# Mutating a nanobody against ribonuclease P protein

The target is the protein component of ribonuclease P from Nitrosomonadaceae.

Target sequence: MRSFTIRFPKTHRLRKAEEFSSVIRFRCSASSEFLQIFAKPNNLSHSRLGVVVAGKIERLAVNRNRVKRLLREVFRARQGDLAGLDIVVRLRNRLSHSNSLNIAGEAERLMVQLQRCRG

Starting nanobody, numbered sequentially: EVQLLESGGGEVQPGGSLRLSCAASGFTFSDSYDSWYRQAPGKQREWVSEISPRGRISYAESVKGRFTISRDNAKNTLYLQMSSLRAEDTAVYYCAKSYVDRSGRFRDHWGQGTLVTVKP

Computed backbone of the complex, before any changes:
Amino acid sequence: MRSFTIRFPKTHRLRKAEEFSSVIRFRCSASSEFLQIFAKPNNLSHSRLGVVVAGKIERLAVNRNRVKRLLREVFRARQGDLAGLDIVVRLRNRLSHSNSLNIAGEAERLMVQLQRCRG
Amino acid sequence: EVQLLESGGGEVQPGGSLRLSCAASGFTFSDSYDSWYRQAPGKQREWVSEISPRGRISYAESVKGRFTISRDNAKNTLYLQMSSLRAEDTAVYYCAKSYVDRSGRFRDHWGQGTLVTVKP
Repeated sequence: MRSFTIRFPKTHRLRKAEEFSSVIRFRCSASSEFLQIFAKPNNLSHSRLGVVVAGKIERLAVNRNRVKRLLREVFRARQGDLAGLDIVVRLRNRLSHSNSLNIAGEAERLMVQLQRCRG
Repeated sequence: EVQLLESGGGEVQPGGSLRLSCAASGFTFSDSYDSWYRQAPGKQREWVSEISPRGRISYAESVKGRFTISRDNAKNTLYLQMSSLRAEDTAVYYCAKSYVDRSGRFRDHWGQGTLVTVKP
């Protein structure tokens, strides 16, 4: 049985500064203790995700990349619910290992709120 | 070009109140996310409160019911009204503005901080 490697495809990621700014300037967002999430409708059959982790929140690049991977996995699990949205997720408090267990639930609650961004 | 200047910090007894201000210059706001953070000695910086461009307000659990964030767009000033202060609220408090700049980049801009000391 082949191991199923889960990836967030590059076509499903926001990468350019103007893509991030376009989502944020749409001015639809939801926020919680650890996450700030912005969303904007796109004209695609899937979602696209950008993740922001500031150096003041996580100083070491290895830790920033770990958090980005975690957040991408959380959003990948819900891609079907997010189809048609470009999303920017920003971490605003440092994640401990214990808080990482709760982040998926926080993100799910925010995703429900973000459905209003469809129009 | 964007400058943030916090004020209003000082020493206070437990149970007391302080009002922090953050005056912004070089910036005209209709699309910024305005936040307060704090950093206690020996601790990492933590988020306290935020007000969105459309006025949606949120708080960290540790300050709910005791702190109130507000913004006066005409004066370009962000406020944090702190009441029922506790020793664990002792920290340097920072304001932050998050916005999209003229080049289209999402920016965080920080003030230099104001010290709040709650005496035991």

All structures and binding effects here are computed, not measured, and may be mistaken.

## Round 1: Phe106Trp and Asp108Ser

In CDR3 of the starting design, the first reference, Phe106 rests against target Ile24, Phe38 and Arg90, while Asp108 forms a salt bridge with Arg90. Predicted outcome for tryptophan and serine here: loss of affinity.

The variant has no reliable pose. The larger ring may not fit, or the lost charge pair may matter.

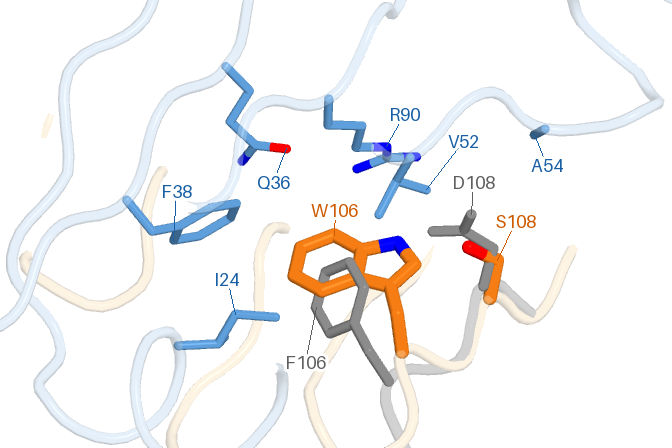
Phe106Trp and Asp108Ser overlaid on the earlier pose, with old side chains gray, new ones orange, and target residues including Ile24, Phe38 and Arg90 blue. These views use one predicted model apiece and draw its polar contacts as dashes; the text goes by what most predictions agree on, which may be fewer bonds.

## Round 2: Asp31Gly and Ser98Gly

Asp31 in CDR1 pairs with target Arg27, and Ser98 in CDR3 hydrogen-bonds to target Arg90. Our read on the two glycines: a loss in predicted affinity.

The binder cannot be placed with confidence. Glycine removes both polar side chains and may also make the loops too flexible.

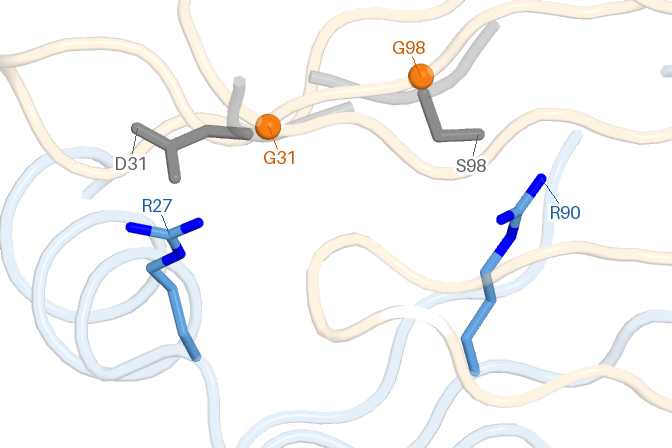
Asp31Gly and Ser98Gly overlaid on the earlier pose, with target Arg27 and Arg90.

## Round 3: Gly104Arg and Asp108Trp

In CDR3, Gly104 grazes target Ala17, Ser21 and Arg25, and Asp108 pairs with target Arg90. With both mutated, the nanobody is predicted to bind more loosely than the reference.

No clear pose emerges. Both replacements add bulk, and gaining a base while losing an acid probably suits this arginine-rich surface poorly.

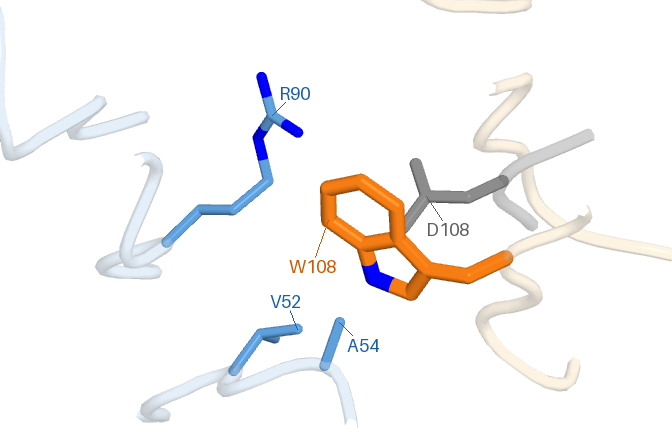
Asp108Trp with target Val52, Ala54 and Arg90.

## Round 4: Ser58Thr and Arg107Trp

Ser58 in CDR2 only brushes target Ser31, and Arg107 in CDR3 has no stable partner on the target. Threonine and tryptophan in the binder: expected to bind less well than the reference.

The pose is uncertain, and the sparse original contacts do not explain the loss.

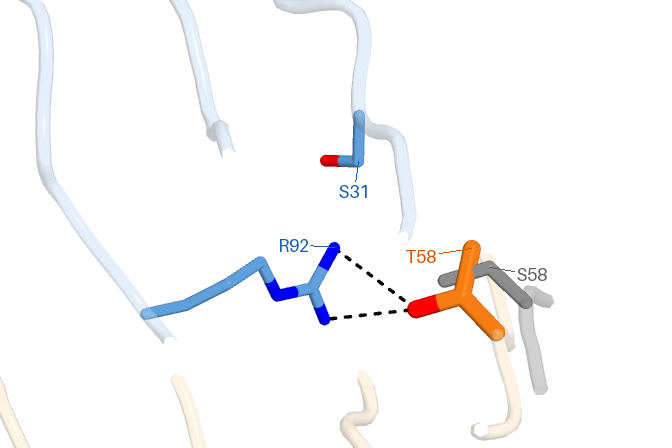
Ser58Thr with target Ser31 and Arg92.

## Round 5: Arg54Ser

Arg54 in CDR2 lies against target Arg27, which is also positively charged. Predicted outcome for Arg54Ser: gain of affinity.

Serine makes only glancing contact with Arg27, so the benefit probably comes from relieving charge repulsion. A small, neutral side chain can help without adding an interaction of its own. This variant becomes the reference.

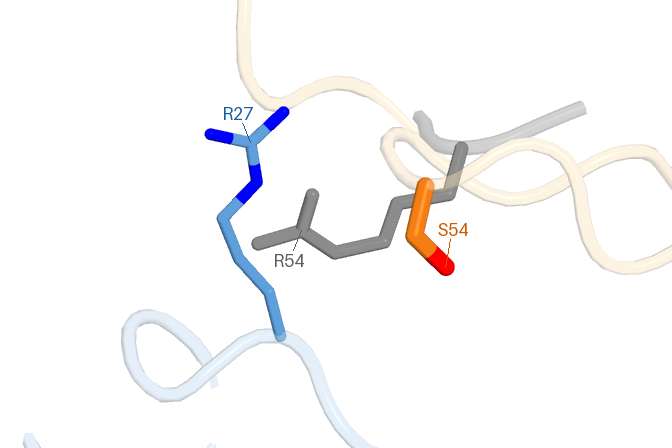
Arg54Ser with target Arg27.

## Round 6: Tyr33Gln and Gly104Thr

Tyr33 in CDR1 packs against target Phe38, while Gly104 in CDR3 skims target Ala17 and Ser21. Our read on the pair: a large loss in predicted affinity.

No dependable pose remains. Glutamine gives up an aromatic contact, and threonine may crowd the target helix, but their effects cannot be separated.

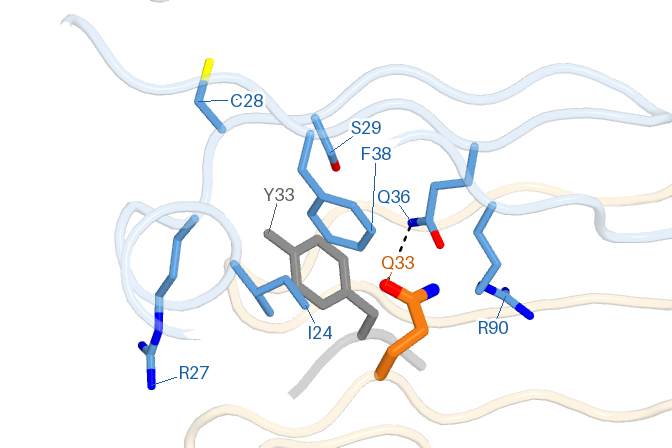
Tyr33Gln with target residues including Gln36 and Phe38.

## Round 7: Ser54Phe and Ser58Arg

In the reference's CDR2, Ser54 grazes target Arg27 and Ser58 now sits against target Ser31. With both serines replaced, the nanobody is predicted to bind far more loosely.

Its placement is unresolved. The large side chains may lack room, and arginine returns positive charge to a loop facing a basic surface.

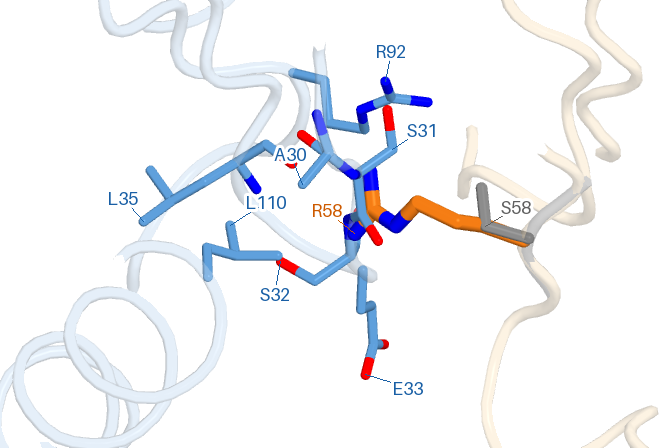
Ser58Arg overlaid on the earlier pose, near target Ser31, Glu33 and Arg92.

## Round 8: Arg107Glu

Arg107 in CDR3 makes no lasting contact with the target. Glutamate at this position: expected to give a much poorer binder than the reference.

There is no trustworthy pose, and contacts offer no explanation. Arg107 might support the loop's own shape. Adding negative charge does not automatically help against a basic target.

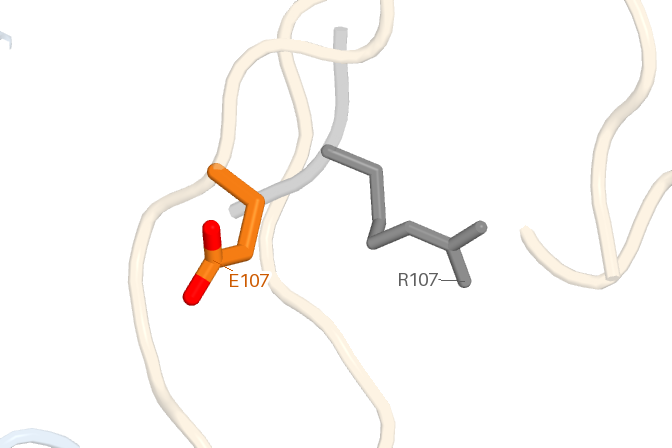
Arg107Glu, with no target residue close enough to draw.

## Round 9: Arg56Lys

Arg56 in CDR2 hydrogen-bonds to target Gln113 and lies against the like-charged target Arg116. Predicted outcome for Arg56Lys: loss of affinity.

The new contacts cannot be read reliably. Lysine keeps the positive charge but lacks the flat guanidinium group, so it may retain the repulsion while giving up hydrogen bonding and packing.

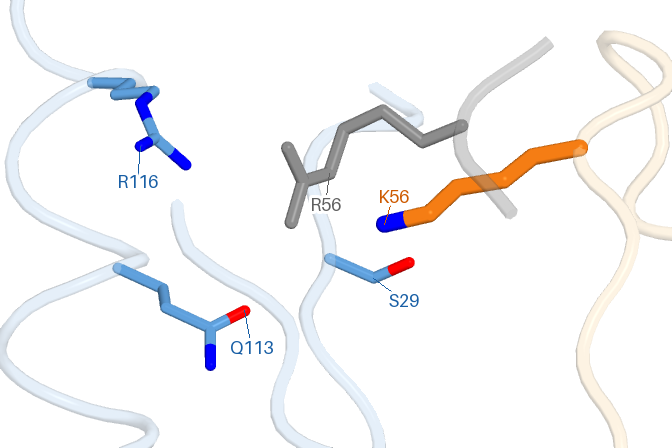
Arg56Lys with target Ser29, Gln113 and Arg116.

## Round 10: Ser54Gly and Val100Ile

Ser54 in CDR2 lightly touches target Arg27, and Val100 in CDR3 nestles among Ser21, Ile24 and Arg25 of a target helix. Our read on these mutations: a large drop in predicted affinity.

No convincing pose appears. The valine site may be too snug for another carbon, or glycine may loosen CDR2.

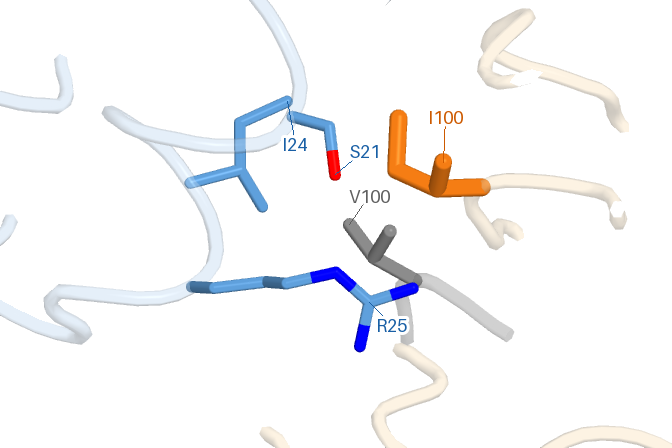
Val100Ile with target Ser21, Ile24 and Arg25.

## Round 11: Phe106Leu

Phe106 in CDR3 contacts target Ile24 and Arg90. With leucine in its place, the nanobody is predicted to bind more loosely than the reference.

Leucine keeps Ile24 but loses Arg90, although binder Ser98 gains a hydrogen bond to that arginine. In this background, the bond apparently does not make up for the lost packing.

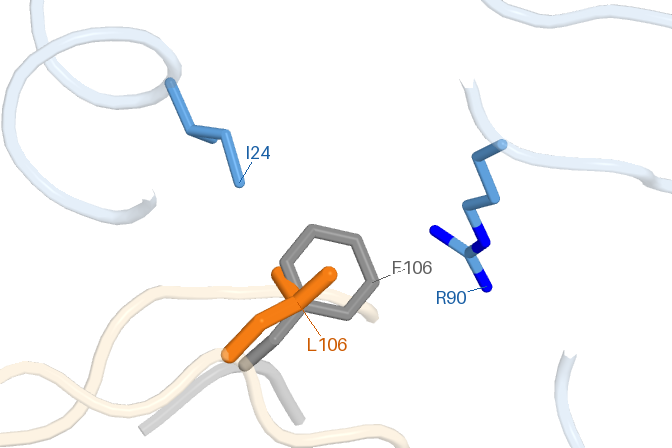
Phe106Leu with target Ile24 and Arg90.

## Round 12: Asp31Glu and Tyr33Gly

In CDR1, Asp31 rests on target Arg27 and Tyr33 on target Phe38. Glutamate and glycine in the binder: expected to bind much less well than the reference.

The complex has no well-defined pose. Glutamate preserves the charge, making removal of the tyrosine ring the likelier cause, though this round does not isolate it.

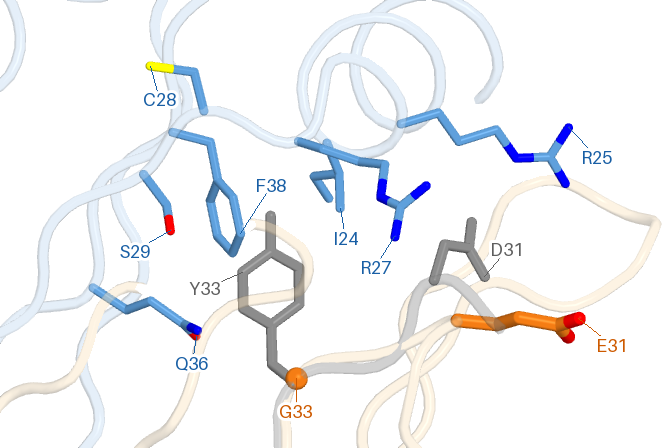
Tyr33Gly and Asp31Glu overlaid on the earlier pose, near target Arg27, Gln36 and Phe38.

## Round 13: Ser98Phe and Arg105Asn

In the reference's CDR3, Ser98 just reaches target Arg90, and Arg105 has no consistent target contact. Predicted outcome for the pair: gain of affinity. Both mutations enter the reference.

Phe98 packs against Arg90, and Asn105 against target Ala17. Binder Tyr33 gains target Gln36, while framework Tyr37 meets target Ile57 and hydrogen-bonds to the backbone of target Arg92. Binder Trp47, Glu50 and Asp108 lose their respective interactions with target Ser32, Ser31 and Arg90. Added packing and reduced positive charge plausibly outweigh those losses, but neither mutation can take sole credit.

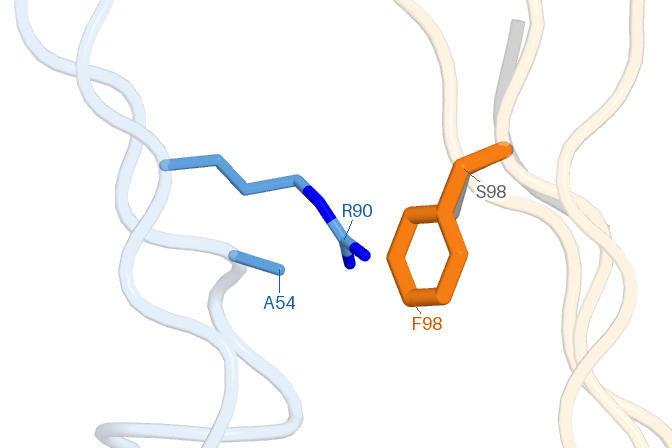
Ser98Phe with target Ala54 and Arg90, the old binder overlaid on the new pose.

## Round 14: Phe98Pro and Asp101Tyr

Within CDR3, Phe98 lies on target Arg90 and Asp101 grazes target Arg25. Our read on proline and tyrosine: a large loss in predicted affinity.

Pro98 holds no steady contact, and Tyr101 only brushes target Ala17. Binder Tyr33, Tyr37 and Trp47 lose interactions, although Val100 reaches target Phe20 and Asp108 regains its salt bridge. Losing the aromatic ring or distorting the loop could be responsible.

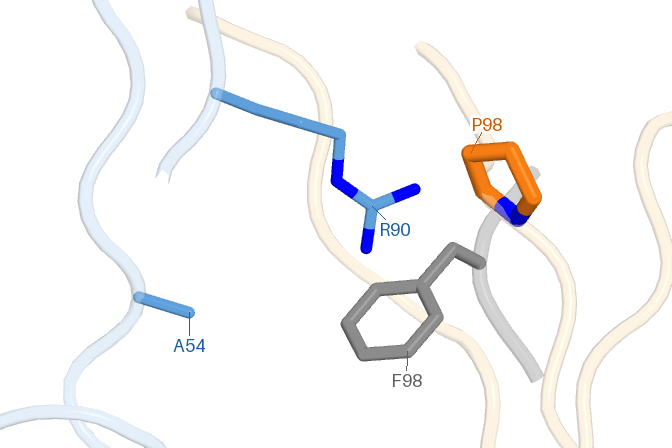
Phe98Pro with target Ala54 and Arg90.

## Round 15: Ser52Asp and Phe106Leu

Ser52 in CDR2 has no stable target contact, while Phe106 in CDR3 touches target Ile24, Val52 and Arg90. With both mutated, the nanobody is predicted to bind more tightly, and it becomes the reference.

Leu106 settles against target Phe20, Ser21 and Ile24. Binder Phe98 gains target Ile24 and Phe38, and binder Gly104 makes a backbone hydrogen bond to target Ser21. Unlike in round 11, Phe98 is there to cover Arg90, which may free leucine to fit the helix. Asp52 finds no steady partner but could contribute through longer-range attraction.

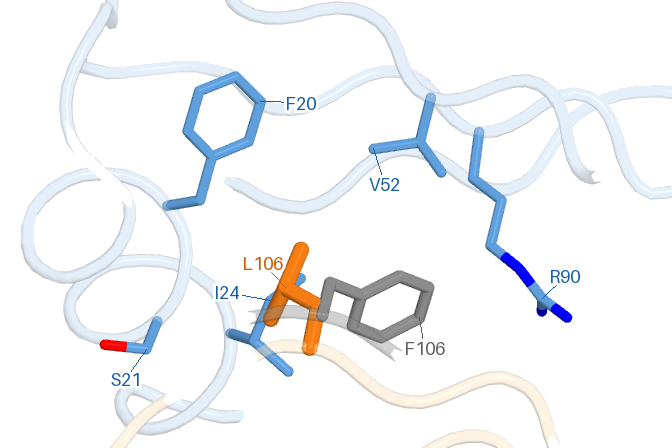
Phe106Leu with target Phe20, Ser21, Ile24, Val52 and Arg90.

## Round 16: Phe98Arg and Gly104Ala

In CDR3, Phe98 contacts target Ile24, Phe38 and Arg90, and Gly104 has its backbone bond to target Ser21. Arginine and alanine in the binder: expected to bind far less well than the reference.

No secure pose results. Arginine would bring like charge beside Arg90, and alanine may disfavor a backbone shape that glycine allows.

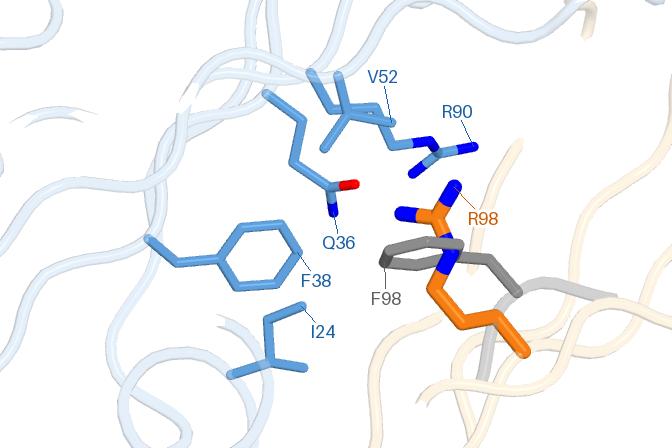
Phe98Arg with target residues including Ile24, Phe38 and Arg90.

## Round 17: Tyr33Val

Tyr33 in CDR1 lies against target Gln36 and Phe38. Predicted outcome for Tyr33Val: loss of affinity.

Valine only skims those residues and target Arg90. Binder Asp31, Glu50 and Asp52 pick up contacts, but Trp47, Phe98 and Val100 lose packing against target Glu33, Phe38 and Ile24, respectively. Valine seems too short to replace the ring, despite being hydrophobic.

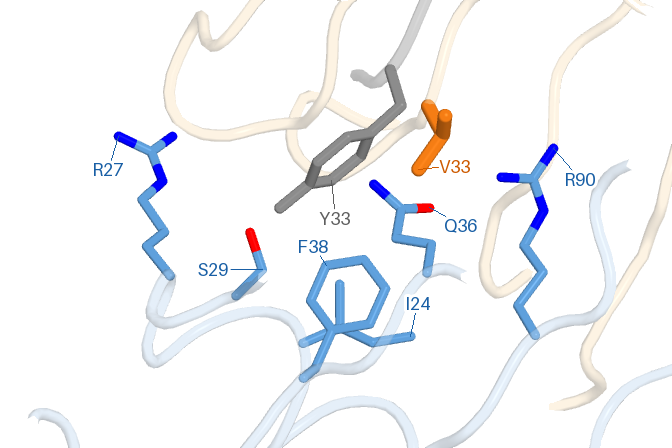
Tyr33Val with target residues including Gln36, Phe38 and Arg90.

## Round 18: Glu50Tyr and Leu106Ile

Glu50 in CDR2 hydrogen-bonds to target Gln36 and forms a salt bridge with target Arg92. Leu106 in CDR3 rests on target Phe20, Ser21 and Ile24. Our read on replacing both: a large loss in predicted affinity.

The pose is unreliable. Tyrosine cannot keep the salt bridge, and isoleucine's branching may fit the helix poorly.

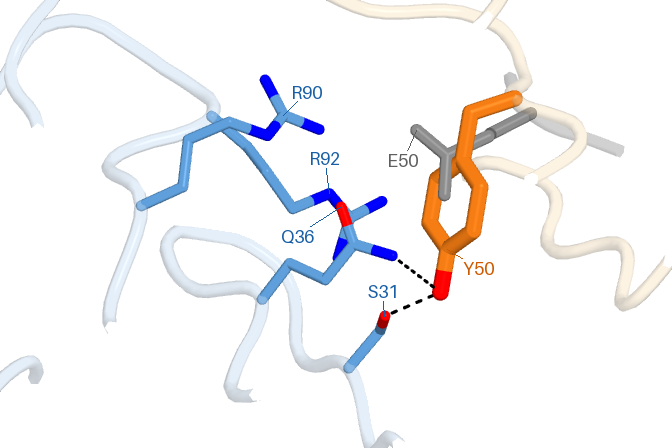
Glu50Tyr with target Ser31, Gln36, Arg90 and Arg92.

## The final design and what the target favors

The best design comes from round 15 and carries Ser52Asp, Arg54Ser, Ser98Phe, Arg105Asn and Phe106Leu. It has a confidently modelled interface and is predicted to bind far better than the start.

Final sequence: EVQLLESGGGEVQPGGSLRLSCAASGFTFSDSYDSWYRQAPGKQREWVSEIDPSGRISYAESVKGRFTISRDNAKNTLYLQMSSLRAEDTAVYYCAKFYVDRSGNLRDHWGQGTLVTVKP

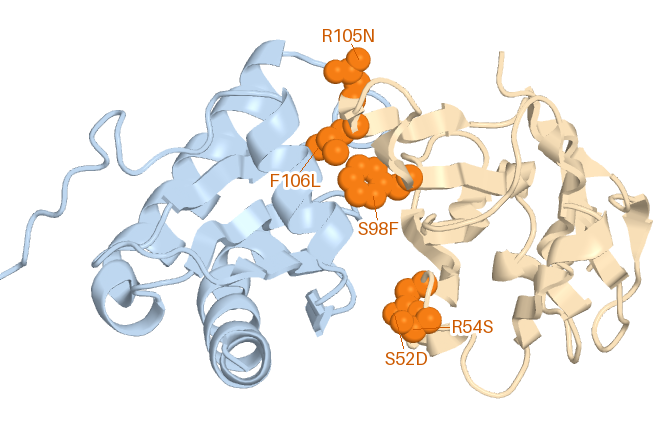
The final complex, with the target pale blue, the binder pale orange and mutated side chains as orange spheres.

The predictions favor aromatic rings at binder positions 33 and 98, together covering target Ile24, Gln36, Phe38 and Arg90. Along the target helix they favor Val100, Gly104 and, in the design with Phe98 and Asp52, Leu106. The binder's acidic Asp31, Glu50 and Asp108 pair with target Arg27, Arg92 and Arg90, respectively. Framework Tyr37, Trp47 and Trp110, never mutated here, add aromatic packing against target loops.

The predictions disfavor arginine at binder position 54, shrinking Tyr33, and the swaps Arg56Lys and Arg107Glu, so each arginine needs judging in its own setting. Losing the acidic partners, enlarging Gly104 and putting proline or arginine at position 98 also look worth avoiding, though that evidence comes only from paired mutations.